# Fitting a nanobody to ParE

How does a binder grip a surface where greasy and charged side chains sit side by side? Our target, the plasmid stabilization system protein ParE from Aminicella lysinilytica, offers a site built mainly from helices and a strand, with isoleucines, methionines and a phenylalanine among acidic and basic residues. A binder must cover the nonpolar parts without stranding the charges.

Target sequence: MGKCSISFASPAKDDIMQIRTYISNVLKNKKAARDTIDIIERAVMSLSEMPERGRKVLDEDIDAQGIRFIIAGNFVIFFRIDAESIIIIRILHNKRNWRELLQGDSKQVKE

Starting nanobody: DVQLVESGGGLVQAGGSLGLSCAASGTLSLFYTMGWYRQAPGKQREMVATSSFSGSTNYADSAKGRFTISRDNAKNTVYLQMNSLKPEDTAVYYCNYESNRHYRGGGDYWGQGTQVTVSS

Here is the predicted structure of the unmutated complex.
């Protein structure tokens, strides 16, 4: 049975807020913002049962941190499994340079 | 644990308006639904309006067209604007927070309630 709790790192919370705000306010599409957030949440919740089905990132620096990912529409959800916890690290558009963004997190960027 | 602080209740004439607010604090999940329920004396608590984190809303038939729920995710606060109030709206209004138990901060939490009284 799944025992994993799910939590969000601060950058991931910021990511989801920016995604919602951008689609809703800049693109002026509140329905798409809602739909996008719902897709992301469903994908996150799917990890509670089988978190190890997430694929490992093919990068030695990032893979050494144990970062995995799953796909949610046009977004990639990056996460770690830590004992009985799933920690969502980032939620990034699949066309962004996520490698640089993830490396910034691993170097403890002050922002 | 999640704490909910309601405000904005009171006495108002029929046809008038009131705004309610509810701020959530403590160990909060990212994905949670907040809403307003009400209970008149001798009646069961009923849903009035809910707002999910994604922005989906749901209203009881009795509230549609008169009440508007809105949400400020940055402040973890939900608002209920009640217009065209009727004596039948008289009740204690409760704030609710609900999130999946698999999330840190998940669960089902309730405020203390705020009295709304609509006089004719």

Residues are numbered sequentially along each chain, not by an antibody scheme. Every structure and binding outcome here is computed rather than measured. Each design makes its swaps in the running best, initially the starting nanobody, and is compared with it.

## 1. S54A/Y103F

Problem: Is predicted binding worse or better with S54A/Y103F?

Solution: Worse. Both swaps remove a hydroxyl, costing the hydrogen bonds from binder Ser54 in CDR2 to target Asp38 and from binder Tyr103 in CDR3 to target Glu41. Phe103 also trades target Phe8 for Val44. Either swap could be responsible, and neither is kept.

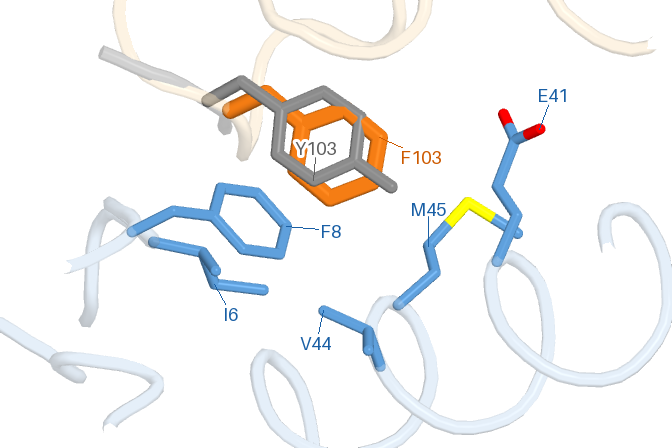
Y103F near target Phe8, Glu41 and Met45, with the old side chain gray, the new one orange and target residues blue. Each close-up shows one of several predicted models, with close polar atoms joined by dashes; the description keeps to bonds found in a majority of the models.

## 2. L30I/S56R

Problem: Would dropping L30I/S56R mean missing a better binder?

Solution: Yes, predicted binding improves. In CDR1, Ile30 keeps leucine's contacts with target Phe8 and Ile16 and adds Met17, while binder Phe53 gains target Arg20. In CDR2, Arg56 brings a like charge near target Arg34, which serine only grazed. Broader packing may outweigh that repulsion. Both swaps enter the running best.

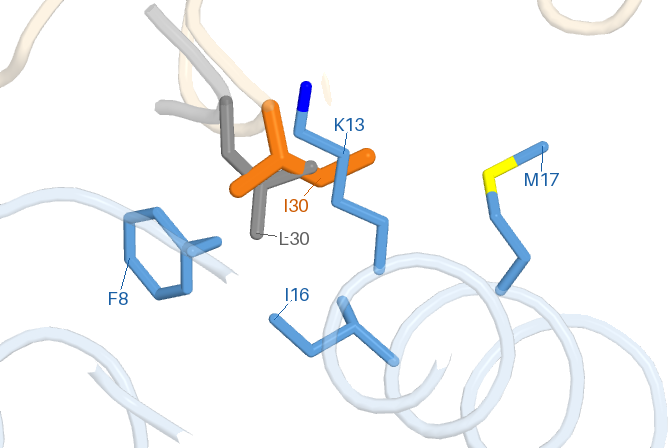
L30I near target Phe8, Ile16 and Met17.

## 3. I30S/F31L

Problem: What happens when the binder carries I30S/F31L?

Solution: Predicted binding deteriorates sharply, and no reliable complex emerges. Binder Ile30 and Phe31 together cover target Phe8, Ile16, Met17 and Ile37. Shrinking both, and making one polar, probably leaves too little to cover this hydrophobic patch.

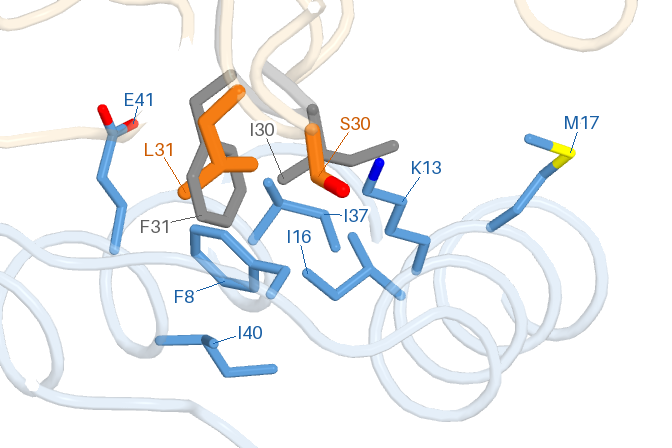
I30S/F31L near target Phe8, Ile16 and Ile37.

## 4. S54G/Y103A

Problem: What does S54G/Y103A do to binding?

Solution: It greatly weakens predicted binding. Binder Tyr103 touches target Ile6, Phe8, Glu41 and Met45; alanine reaches only Met45. Gly54 merely brushes target Arg34 and Ile37, against which serine rested. The lost surface is a likely cause.

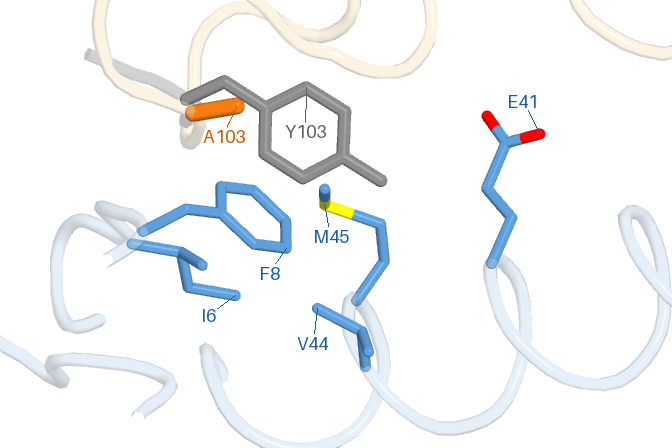
Y103A near target Ile6, Phe8, Glu41 and Met45.

## 5. I30L/H102F

Problem: Is I30L/H102F likely to strengthen binding?

Solution: No, it is predicted to weaken it. Restoring binder Leu30 gives up target Met17, and binder Phe53 loses target Arg20, reversing the gains of design 2. In CDR3, Phe102 keeps histidine's backbone hydrogen bond to target Ile6 but trades Lys3 for Ser48. Isoleucine may fit position 30 better, though the swaps are not separated.

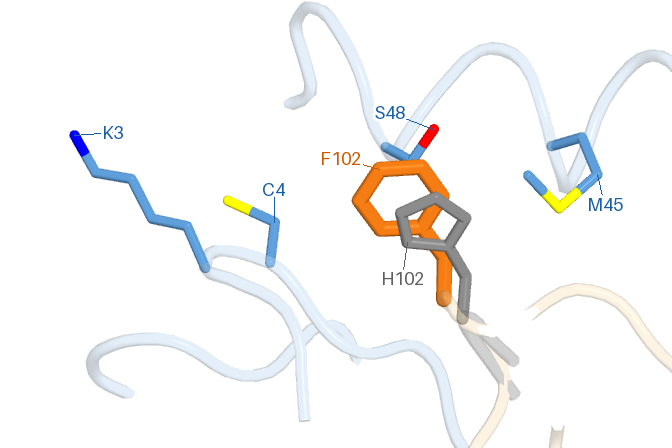
H102F near target Lys3, Met45 and Ser48.

## 6. F53W/G55W

Problem: How does F53W/G55W alter the interaction?

Solution: Its predicted strength is about unchanged. Binder Phe53 lies against target Ile16, Met17, Arg20 and Ile37. Trp53 instead touches Glu41 and hydrogen-bonds to Asp38, while Trp55 covers Arg20, which glycine scarcely reached. New contacts apparently offset those lost, and the running best stands.

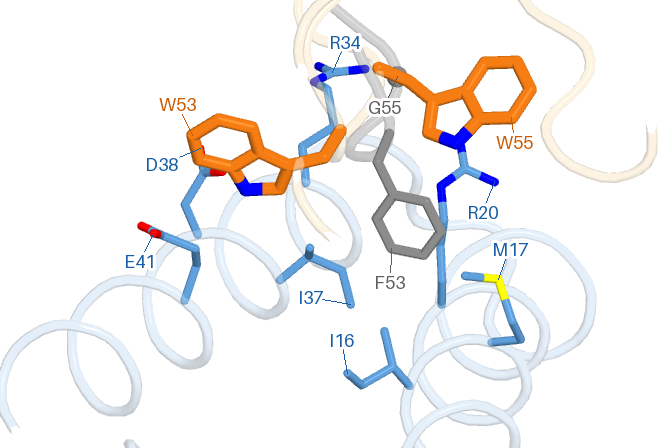
F53W/G55W near target Met17, Arg20, Asp38 and Glu41.

## 7. F31P/S54T

Problem: Is predicted binding worse or better with F31P/S54T?

Solution: Far worse, with no trustworthy placement. Proline removes the binder ring lying against target Phe8, Ile16, Ile37 and Glu41, and constrains the CDR1 backbone. Threonine adds a branch beside target Arg34 and Ile37. Proline seems the harsher change, but that is inference.

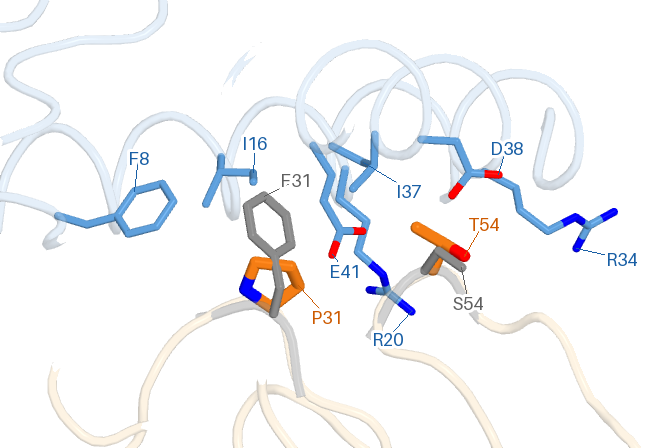
F31P/S54T near target Phe8, Ile16, Arg34 and Ile37.

## 8. F53K

Problem: Would dropping F53K mean missing a better binder?

Solution: No, predicted binding declines steeply, and the binder finds no dependable position. Lysine replaces a ring nestled among target Ile16, Met17 and Ile37 with a positive charge near target Arg20. Lost hydrophobic cover and repulsion could both contribute.

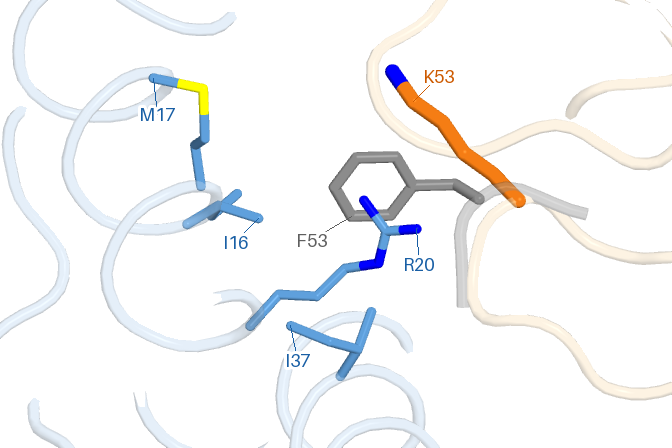
F53K near target Ile16, Met17, Arg20 and Ile37.

## 9. H102R

Problem: What happens when the binder carries H102R?

Solution: Predicted binding improves. Arg102 keeps histidine's contacts with target Lys3 and Met45 and the backbone bond to Ile6, and also reaches Ser48. Its long, polar-tipped side chain may fit well enough to offset the like charge of Lys3. The swap joins the running best.

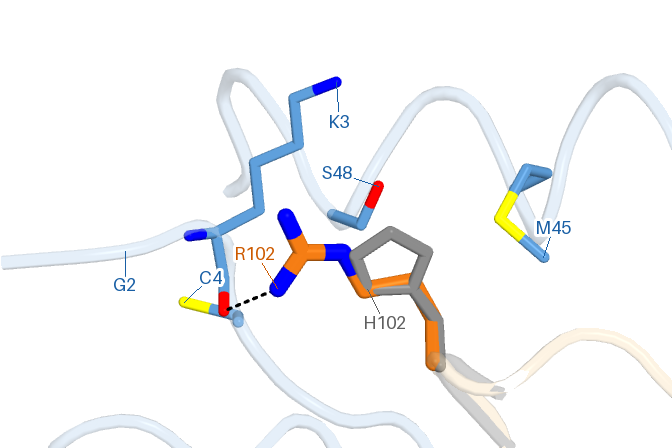
H102R near target Lys3, Met45 and Ser48.

## 10. R102Y/Y103D

Problem: What does R102Y/Y103D do to binding?

Solution: It weakens predicted binding severely. Tyr102 loses arginine's contacts with target Met45 and Ser48. Asp103 retains only Met45, abandoning Ile6, Phe8 and Glu41. A short acid is probably a poor substitute for a ring on a greasy surface bordered by glutamate.

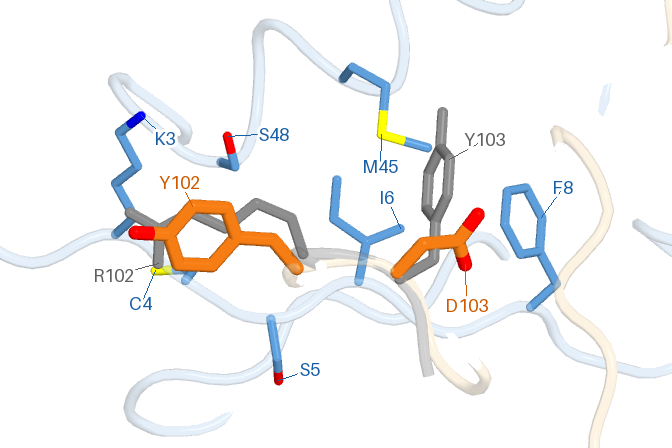
R102Y/Y103D near target Lys3, Ile6, Phe8 and Met45.

## 11. Y32N/S99A

Problem: Is Y32N/S99A likely to strengthen binding?

Solution: Yes, predicted binding is stronger. Neither binder position 32 in CDR1 nor 99 in CDR3 touches the target consistently, before or after, so contacts do not explain the gain. An effect on loop shape is conceivable. Both swaps pass into the running best.

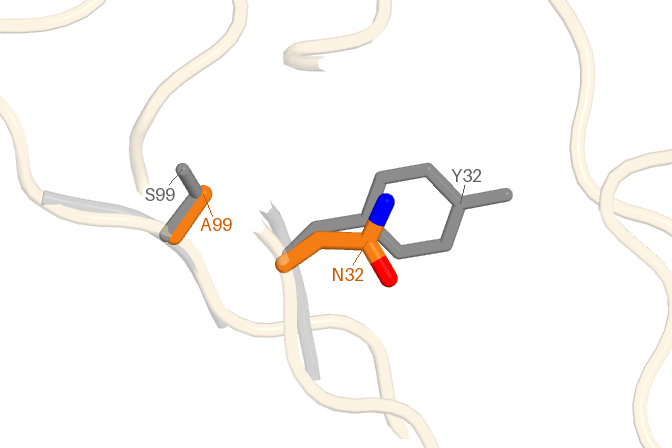
Y32N/S99A, with no target residue close enough to draw.

## 12. F53E/N100E

Problem: How does F53E/N100E alter the interaction?

Solution: The modelled interaction is greatly diminished. Glu53 forms a salt bridge with target Arg20 but surrenders the ring's contacts with Ile16, Met17 and Ile37. In CDR3, Glu100 touches target Met45, as asparagine did, while binder framework residue Asn73 loses Met17. The salt bridge seemingly cannot repay the lost packing.

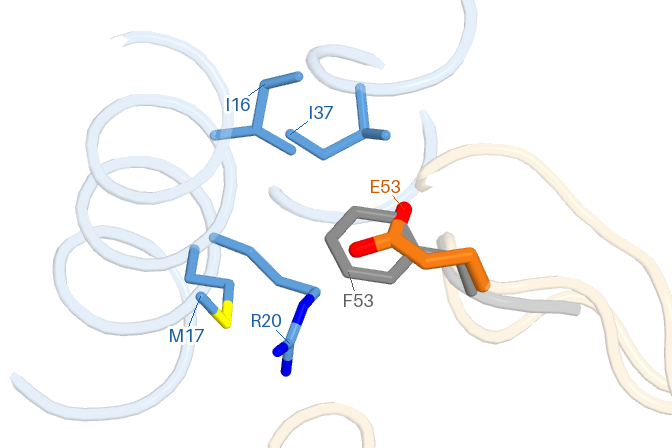
F53E near target Ile16, Met17, Arg20 and Ile37.

## 13. Y103G

Problem: Is predicted binding worse or better with Y103G?

Solution: Much worse. Glycine only skims target Ile6, leaving tyrosine's contacts with Phe8, Glu41 and Met45 behind, and binder Arg102 loses Met45 too. This lone swap suggests that Tyr103 both fills the interface and steadies its loop.

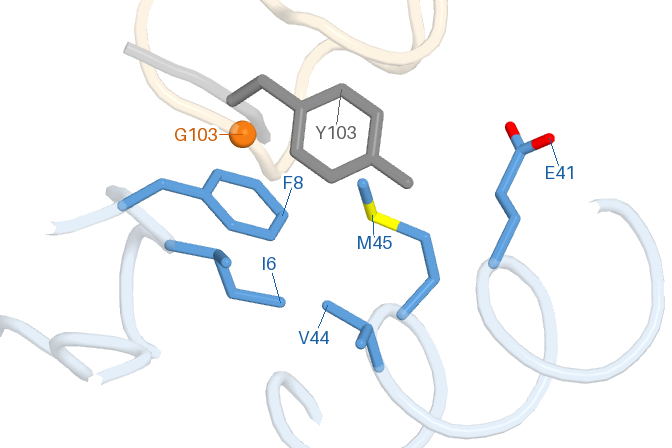
Y103G near target Ile6, Phe8, Glu41 and Met45.

## 14. I30N/Y103R

Problem: Would dropping I30N/Y103R mean missing a better binder?

Solution: No, predicted binding falls drastically, with no convincing complex. Binder Asn30 puts a polar amide where isoleucine met target Phe8, Lys13, Ile16 and Met17. Arg103 might in principle pair with target Glu41, but removes the ring covering Ile6, Phe8 and Met45. Both swaps plausibly disrupt hydrophobic packing.

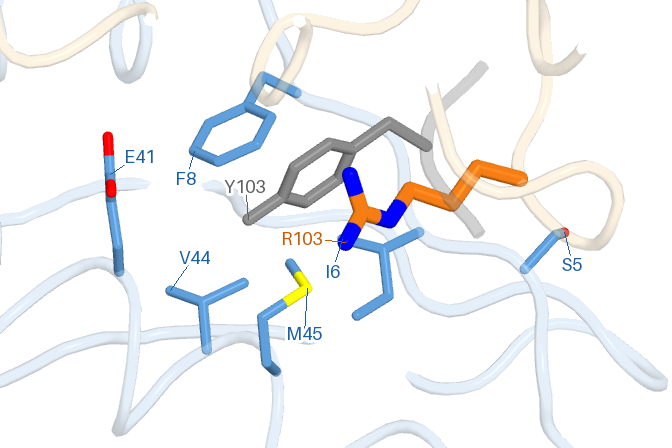
Y103R near target Ile6, Phe8, Glu41 and Met45.

## 15. Y103F

Problem: What happens when the binder carries Y103F?

Solution: Predicted binding stays about level. Phenylalanine loses the hydrogen bond to target Glu41 yet still touches Ile6, Phe8, Glu41 and Met45, so the ring appears to matter more than the hydroxyl. This casts suspicion on S54A in design 1, although the background has since changed. The running best keeps tyrosine.

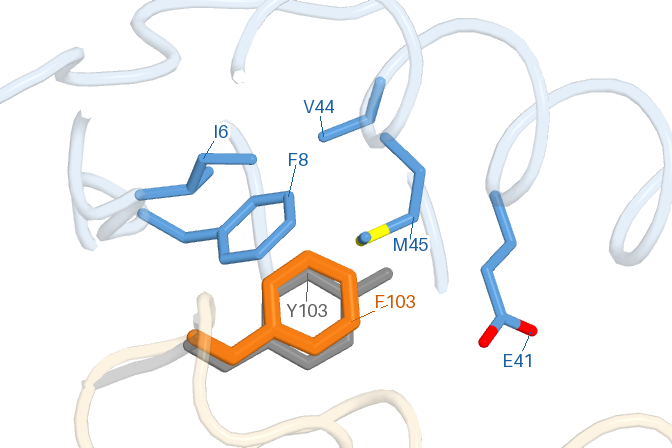
Y103F near target Ile6, Phe8, Glu41 and Met45.

## 16. F53I/S54R

Problem: What does F53I/S54R do to binding?

Solution: It substantially weakens predicted binding. Arg54 replaces serine's hydrogen bond to target Asp38 with salt bridges to Asp38 and Glu41. Ile53 keeps target Met17 and the backbone bond to Arg20, but loses Ile16 and Ile37. Again, added salt bridges do not appear to compensate for the missing ring.

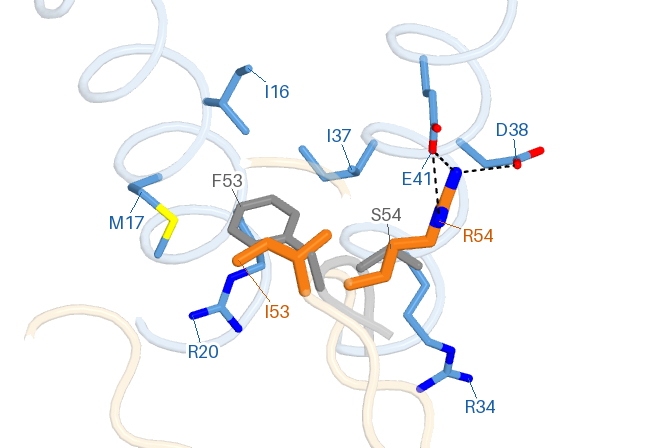
F53I/S54R near target Met17, Ile37, Asp38 and Glu41.

## 17. F31L/G55N

Problem: Is F31L/G55N likely to strengthen binding?

Solution: No, it is expected to weaken it. Leu31 holds target Phe8, Ile16 and Glu41 but misses Ile37. Asn55, like glycine, hardly meets target Arg20 or Arg34. Binder Ser54 also loses its bond to target Asp38, and binder Asn73 leaves Met17. A smaller side chain at 31 or an altered CDR2 turn could be responsible.

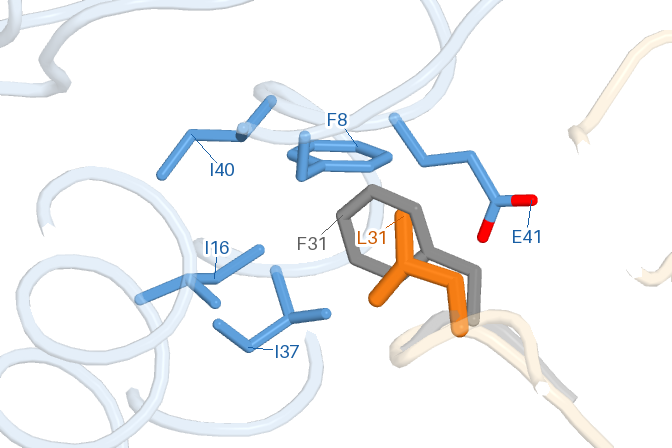
F31L near target Phe8, Ile16, Ile37 and Glu41.

## 18. I30K/R56S

Problem: How does I30K/R56S alter the interaction?

Solution: The predicted interaction is heavily diminished, and no credible arrangement results. Binder Lys30 brings charge to the hydrophobic patch beside target Lys13. Ser56 removes an arginine that, in the running best, rests against target Arg34 and forms a salt bridge with Asp38. The starting nanobody docked with Ser56, so lysine is the likelier cause.

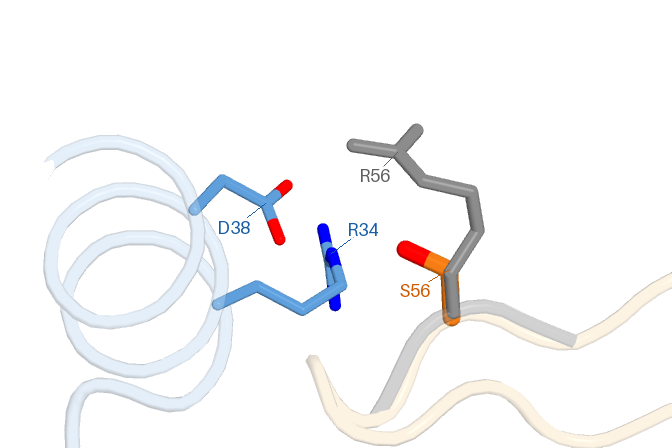
R56S near target Arg34 and Asp38, with the variant laid onto the earlier design's pose.

## What ParE wants from a binder

The overall best is design 11, carrying L30I/Y32N/S56R/S99A/H102R. It is predicted to bind far better than the starting nanobody, with a confidently modelled interface.

Final sequence: DVQLVESGGGLVQAGGSLGLSCAASGTLSIFNTMGWYRQAPGKQREMVATSSFSGRTNYADSAKGRFTISRDNAKNTVYLQMNSLKPEDTAVYYCNYEANRRYRGGGDYWGQGTQVTVSS

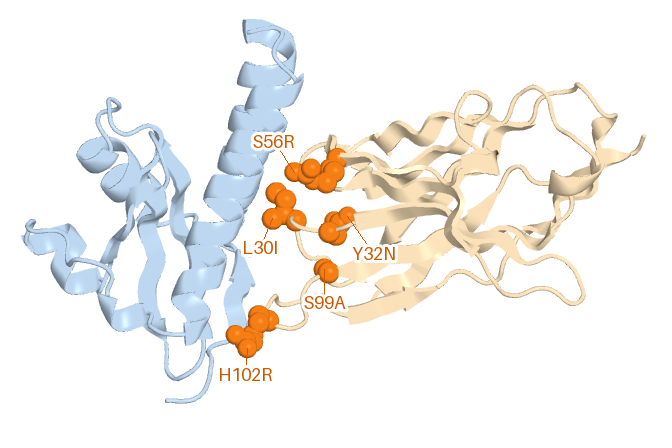
The final complex, with the target pale blue, the binder pale orange and side chains that differ from the start as orange spheres.

The predictions favor a hydrophobic center. Binder Ile30, Phe31 and Phe53 cover target Phe8, Ile16, Met17 and Ile37. Position 103 wants an aromatic ring, tyrosine or phenylalanine, over target Ile6, Phe8 and Met45. Tryptophan at 53 is tolerated, at least alongside Trp55.

Around that center, they favor polar residues: binder Ser54 and Arg56 toward target Asp38, and Arg102 reaching target Ser48, with the backbones of Arg102 and Arg104 hydrogen-bonded to target Ile6. Asn32 and Ala99 are favored as a pair, for reasons the contacts do not reveal.

The models argue against small or charged residues at binder positions 30, 31, 53 and 103, though much of that evidence comes from paired swaps. Above all, they discourage giving up an aromatic ring for a salt bridge, while tolerating a nearby like charge at the rim.